Nanobody recognition of a carbonic anhydrase from Isosphaeraceae

The nanobody studied here covered a patch of an Isosphaeraceae carbonic anhydrase where a helix runs beside a β-strand, with the enzyme's N-terminal helix nearby. The patch offered hydrophobic side chains, a few polar ones and backbone groups available for hydrogen bonding. Every structure and binding outcome described here was computed, and none was measured.

Target sequence: MAADRQLDQYLKSVIDPMLKEDGDKVLLLSCIDLRFPNRIIDTMDGLGYRGKYYHLAMAGASHAARHNAEWTATFEQHLDFAVAEGHVKGVIILDHMDCKAYELYENVPPNSEEERLRHIEVASSVAIAVVERHPTLAGYVHAYLMPKELTEEIAHA

Starting nanobody sequence: QVQLVESGGGLVQAGGSLRLSCAASRRISELGSMAWFRQAPGKEREFVAKINIKTGSTTYGDSVKGRFTISRDNAEYLVYLQMDSLKPEDTAVYYCAATPVGFAGFGEDFFAYWGQGTQVTVSS

Residues are numbered sequentially along each chain, without an antibody scheme. All mutations lay in the binder's third complementarity-determining loop, CDR3, and each step was compared with the working design, the best found up to then.

The first step was G102F/G107Q. The binder's Gly102 formed a backbone-to-backbone hydrogen bond with target Ala143, while Gly107 grazed target Gln6. According to the model, the pair likely diminished binding greatly. No reliable pose emerged, so the loss could not be traced to either position.

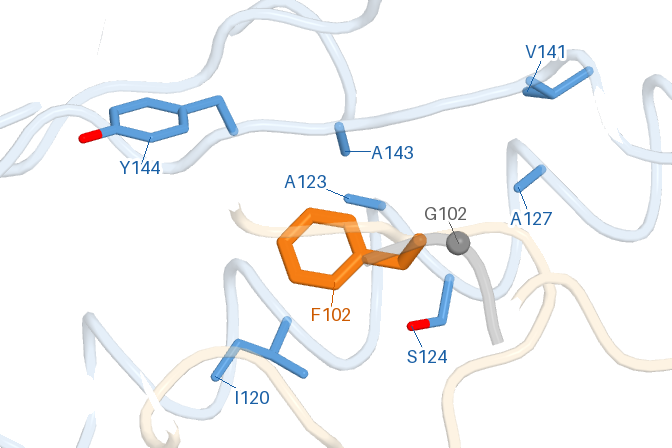
G102F near target Ala127, Val141 and Ala143, with the old side chain in gray, the new one in orange and target residues in blue. These views use one predicted model apiece and draw its polar contacts as dashes; the text follows the consensus of the predictions, so the two can differ.

G102H then changed only the glycine paired with target Ala143. Bearing this substitution, the binder was predicted to bind much less strongly. Again the model could not place it with confidence, and the starting sequence remained the working design.

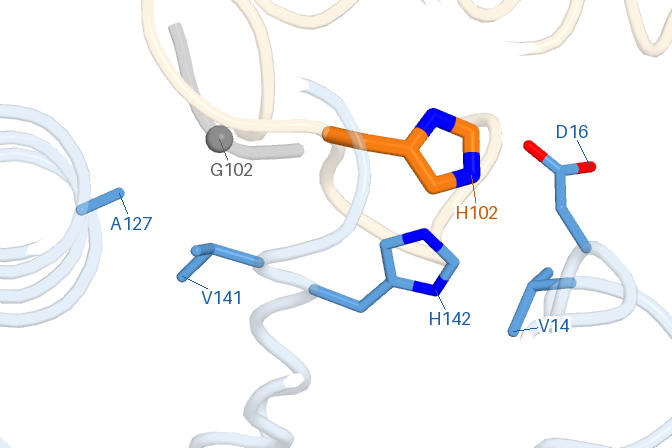
G102H with target Ala127, Val141 and His142.

F103D replaced a ring that lay against target Ile120, Ala123, Ser124 and Ala143. The computed verdict on binding was roughly neutral, and the mutation was not adopted. The pose shifted, however: Asp103 made backbone hydrogen bonding contacts with target Tyr10 and His142, the binder's Asn52 and Lys54 reached target Gly139, and Val101 left the helix. The new contacts apparently offset the lost ones.

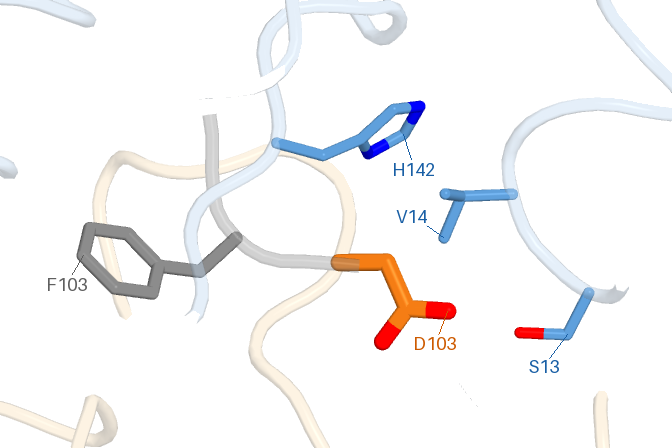
F103D with target Ser13, Val14 and His142, the old binder laid onto the new pose.

D109E lengthened an acidic residue that had a backbone hydrogen bond with target Arg116. Following this mutation, the binder was predicted to bind more strongly, and it became the working design. Glu109 only brushed target Gln6, Arg116, Ile120 and Tyr144, so the contacts did not explain the gain.

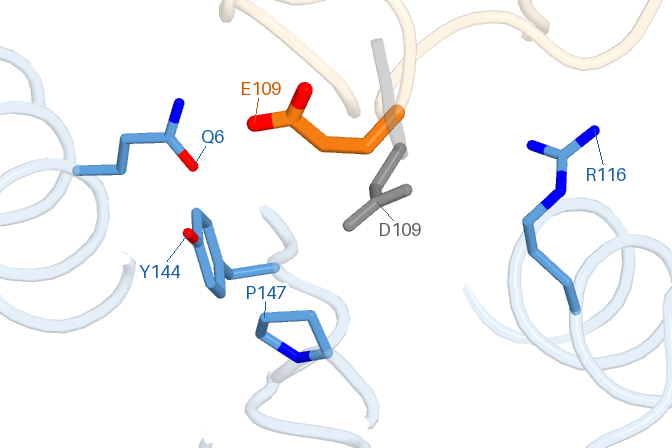
D109E with target Gln6, Arg116, Tyr144 and Pro147.

Next came G102H/A104D/F110Q. Gly102 paired with target Ala143, Ala104 touched target Tyr10 and shared a backbone hydrogen bond with it, and Phe110 rested on target Tyr10 and Tyr144. Predicted binding went up, and all three mutations were carried forward.

His102 kept the backbone pairing, lay against target Ala127 and Ile128, and hydrogen bonded to the backbone of target Val141. Gln110 contacted target Tyr144 and Leu145 and bonded to the latter's backbone, while Asp104 made little contact. Glu109 also regained the bond to Arg116. Polar side chains satisfying the strand's backbone may have helped, although no single mutation could be credited. Since G102H alone had fared badly, its effect evidently depended on the rest of the loop.

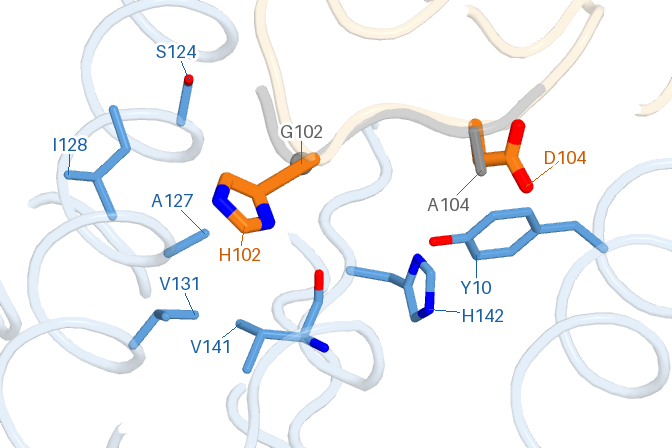
G102H and A104D with target Tyr10, Ala127, Ile128 and Val141.

F103W enlarged the ring seated among target Ile120, Ala123, Ser124, Ala143 and Tyr144. The model indicated that this likely weakened binding a great deal, and it was discarded. Trp103 reached target Leu145 and hydrogen bonded to Ser124, but the binder's Pro100 lost its contact with that serine. The indole was probably too bulky to fit without disturbing its neighbors.

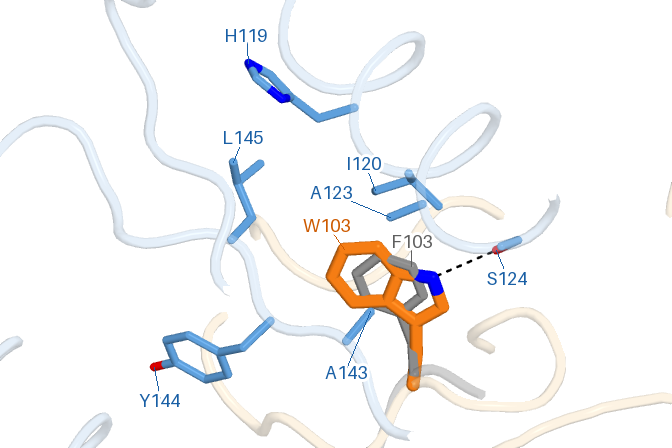
F103W with target Ile120, Ala123, Ser124, Tyr144 and Leu145.

In P100H/E109K, the proline had rested on target Ile120 and Ser124, and the glutamate had touched target Pro147 and shared a backbone hydrogen bond with Arg116. With these substitutions, the binder was expected to bind far less strongly, and they were dropped. No dependable pose was found. Losing the proline's rigidity or bringing a positive charge near the arginine could each have contributed.

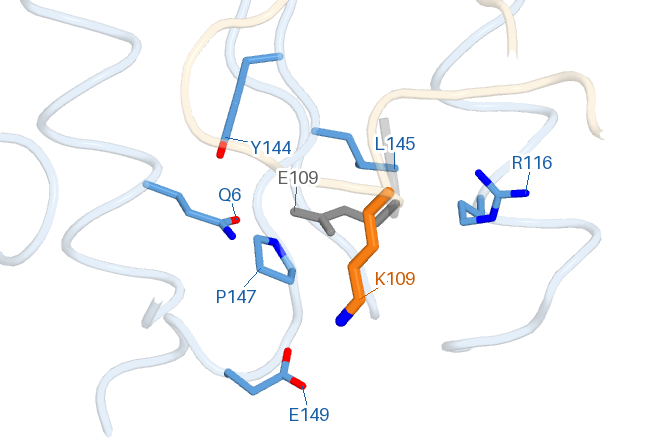
E109K near target Arg116, Pro147 and Glu149, the variant laid onto the earlier design's pose.

G105A/F106A altered a glycine that skimmed target Tyr10 and Tyr144 and a phenylalanine lying on target Met1, Gln6 and Gln9. The predicted effect on binding was strongly unfavorable, and the working design stood. Ala105 had no persistent contact, and Ala106 only grazed Gln6 and Tyr144. Either the lost aromatic surface or a restriction of the glycine's backbone angles might have been responsible.

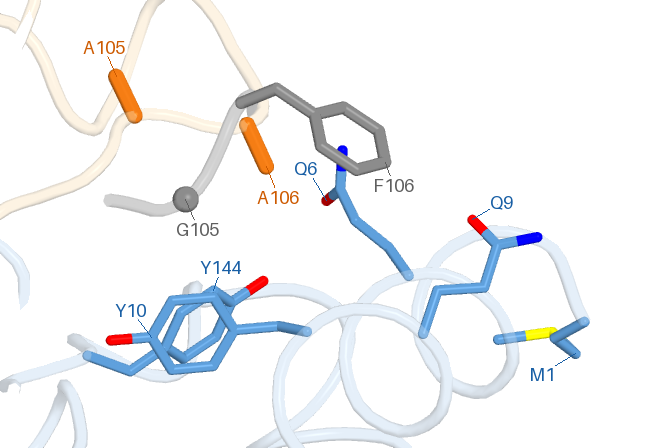
G105A and F106A with target Met1, Gln6, Gln9, Tyr10 and Tyr144.

P100D/F103V changed two residues that both lay on target Ile120 and Ser124, with Phe103 also spanning to the strand. After this step, modelled binding was much weaker, and neither mutation was kept. The binder had no trustworthy pose. A carboxylate beside isoleucine and a smaller side chain at 103 would both be expected to reduce hydrophobic packing.

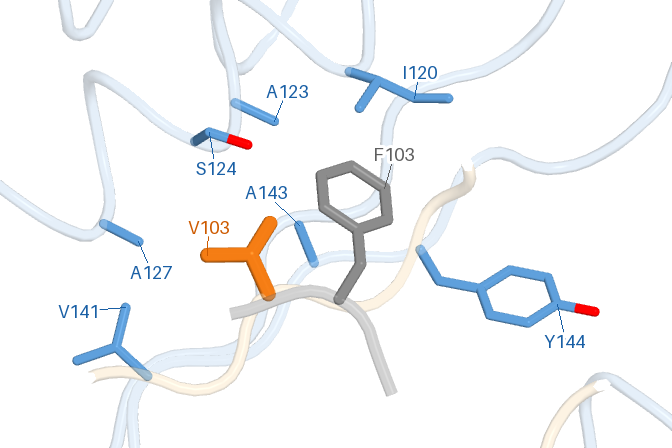
F103V with target Ile120, Ala123, Ser124, Ala143 and Tyr144.

V101L/H102F/D104I followed. Val101 touched target Ile128 and had a backbone hydrogen bond to Ser124, His102 bridged the helix and strand, and Asp104 lightly met target Tyr10 and Ala143. Predicted binding went down, and the set was rejected. Phe102 extended to target Val131 and Ile104 reached target Val14 and His142, but Leu101 lost the Ile128 contact and the hydrogen bond to Val141 disappeared. The added hydrophobic contact apparently did not repay those losses.

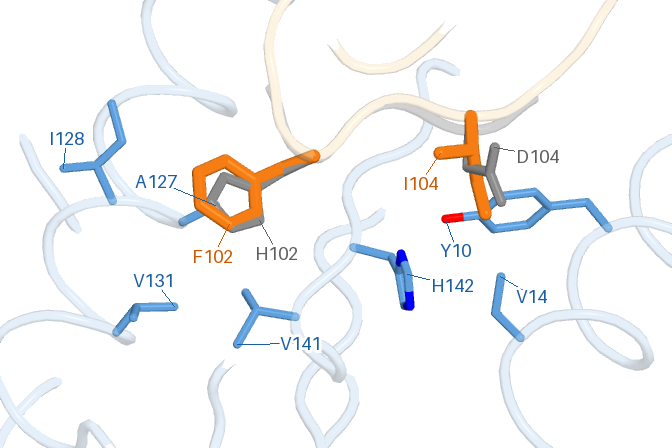
H102F and D104I with target Val14, Ile128, Val131, Val141 and His142.

D104N/Q110D removed a charge from the lightly engaged position 104 and placed one where glutamine had bonded to the backbone of target Leu145. By the model's account, this likely reduced binding sharply, and it was set aside. No convincing pose remained to inspect. Aspartate is shorter than glutamine and lacks its amide donor, which offered one possible reason.

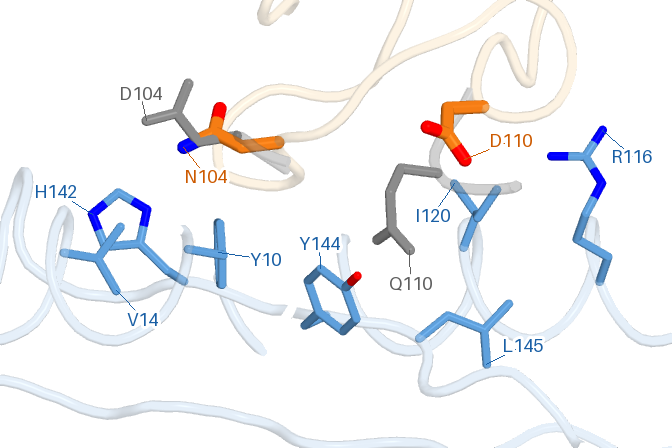
D104N and Q110D with target Tyr10, His142, Tyr144 and Leu145.

P100M/F106V replaced the proline on target Ile120 and Ser124 and the phenylalanine on the target's N-terminal helix. Carrying both substitutions, the binder was predicted to bind much less strongly, so the working design was unchanged. Its placement was again uncertain. Methionine is hydrophobic but cannot constrain the backbone as proline does, though the two mutations could not be separated.

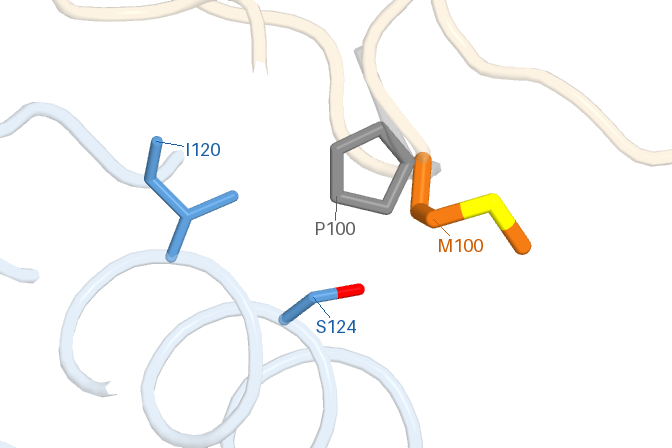
P100M near target Ile120 and Ser124, the variant laid onto the earlier design's pose.

V101P altered the residue that touched target Ile128 and shared a backbone hydrogen bond with Ser124. The computed verdict on binding was favorable, and the mutation joined the working design. Pro101 preserved both interactions. With the contacts unchanged, a plausible explanation was that consecutive prolines held the loop nearer its bound shape.

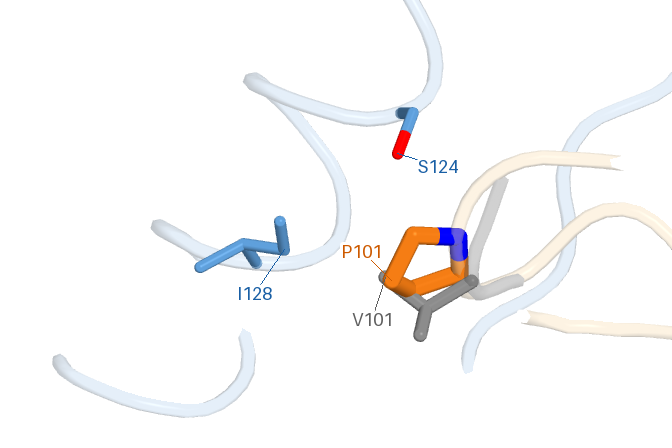
V101P with target Ser124 and Ile128.

Q110F restored the starting residue in place of the glutamine that lay on target Tyr144 and Leu145 and bonded to the Leu145 backbone. Following this reversion, the binder was predicted to bind far more weakly, and glutamine was retained. The model found no secure pose. This single change showed that Gln110 mattered in the remodelled loop, perhaps through a hydrogen bond that phenylalanine cannot make.

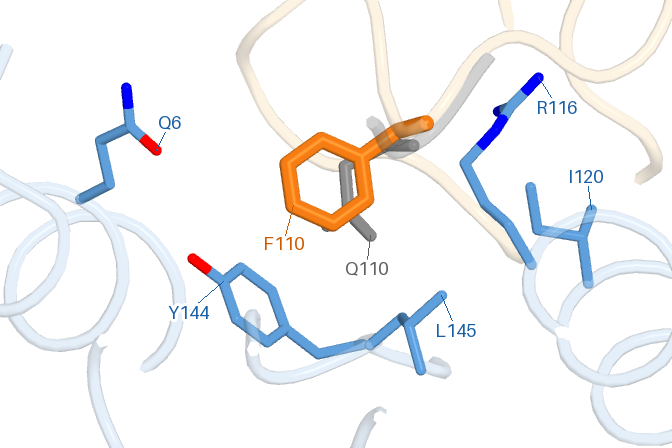
Q110F with target Arg116, Tyr144 and Leu145.

F106T/E108D replaced the ring on target Met1, Gln6 and Gln9 and shortened a glutamate that just reached target Arg116. Modelled binding rose, and both mutations were kept. Thr106 made no lasting contact and Asp108 still only brushed Arg116, leaving the gain unexplained. The ring's packing on the N-terminal helix was evidently dispensable in this design.

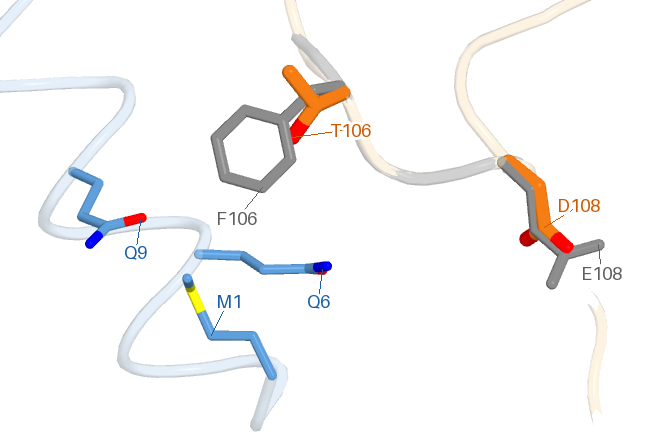
F106T and E108D with target Met1, Gln6 and Gln9.

H102M exchanged the histidine that touched target Ala127 and Ile128 and bonded to the backbones of Val141 and Ala143. The model suggested that this likely diminished binding, and it was not retained. Met102 kept the Ala143 pairing and helix contacts and added target Val131, but lost the Val141 bond. As with Phe102, more hydrophobic contact seemed a poor substitute for that polar interaction.

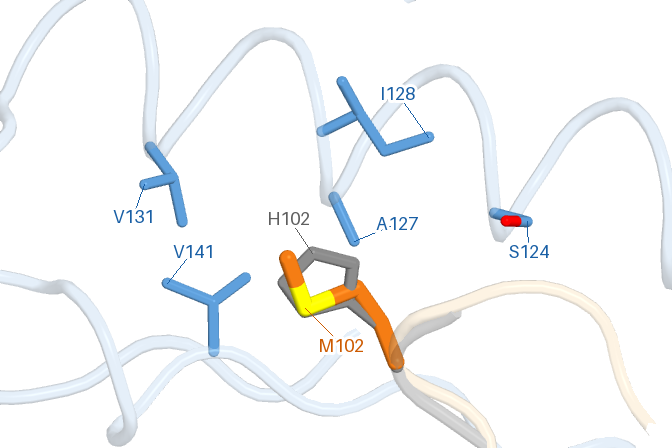
H102M with target Ala127, Ile128, Val131 and Val141.

H102D put a carboxylate at the same junction of helix and strand. With this substitution, the binder was expected to bind much less strongly, and histidine stayed. Asp102 retained Ala127 and the Ala143 pairing but lost the Val141 bond, and neither it nor Pro101 packed against Ile128. A short, charged side chain probably suited neither the hydrophobic surroundings nor the backbone partner.

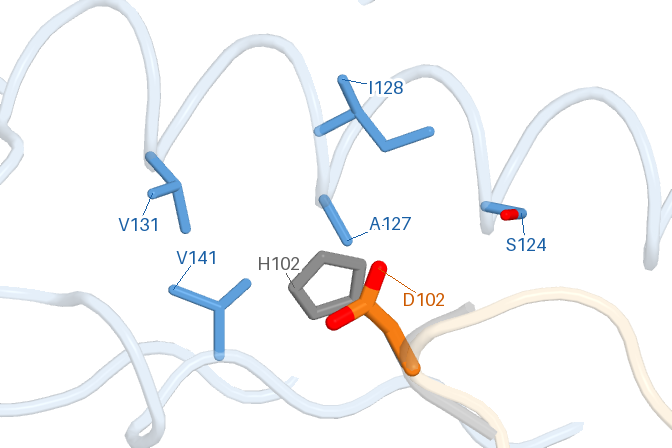
H102D with target Ala127, Ile128 and Val141.

G105N added a side chain to the glycine that skimmed target Tyr10 and Tyr144. The predicted effect on binding was unfavorable, and the mutation was left out. Asn105 did settle against Tyr144, so the contacts alone did not account for the decline. Together with the Ala105 variant, the result suggested that the loop benefited from glycine's conformational freedom here.

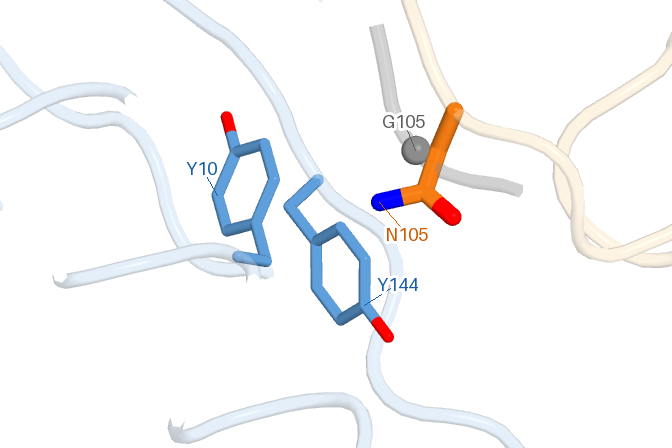
G105N with target Tyr10 and Tyr144.

The best design overall carried V101P/G102H/A104D/F106T/E108D/D109E/F110Q. It was predicted to bind far better than the starting nanobody, with a confidently modelled interface.

Final nanobody sequence: QVQLVESGGGLVQAGGSLRLSCAASRRISELGSMAWFRQAPGKEREFVAKINIKTGSTTYGDSVKGRFTISRDNAEYLVYLQMDSLKPEDTAVYYCAATPPHFDGTGDEQFAYWGQGTQVTVSS

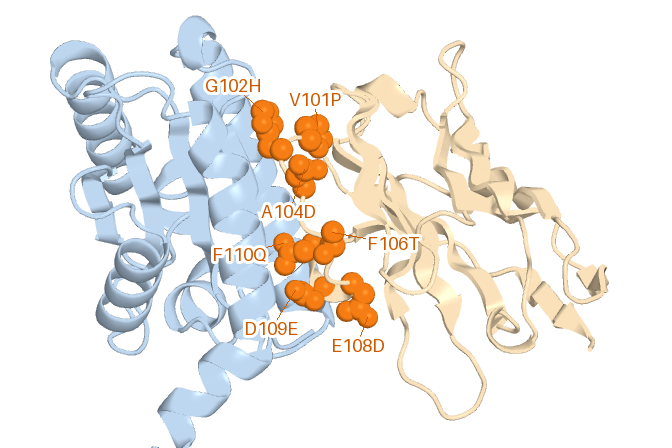
The whole final complex, with the target in pale blue, the binder in pale orange and side chains that differ from the start as orange spheres.

The predictions favored a CDR3 that packed along the target helix from Arg116 to Ile128 while hydrogen bonding to the neighboring strand. Compact, rigid residues suited the helix, with the binder's Pro100 on Ile120 and Ser124 and its Pro101 on Ile128. Phenylalanine at 103 spanned helix and strand. Histidine at 102 combined packing with a bond to the target's Val141 backbone, and was favored in a loop that also had glutamine at 110 bonding to the Leu145 backbone. Glutamate was preferred to aspartate at 109. Backbone hydrogen bonds tied binder positions 109 and 111 to target Arg116, and the binder's Ala112 rested on Ile120.

The predictions disfavored tryptophan at 103, methionine or aspartate at 102, a return to phenylalanine at 110 and a side chain at 105. Every replacement of Pro100 also fared badly, though always alongside another mutation. On this surface, the model favored a close fit and satisfied backbone groups over simply adding contacts.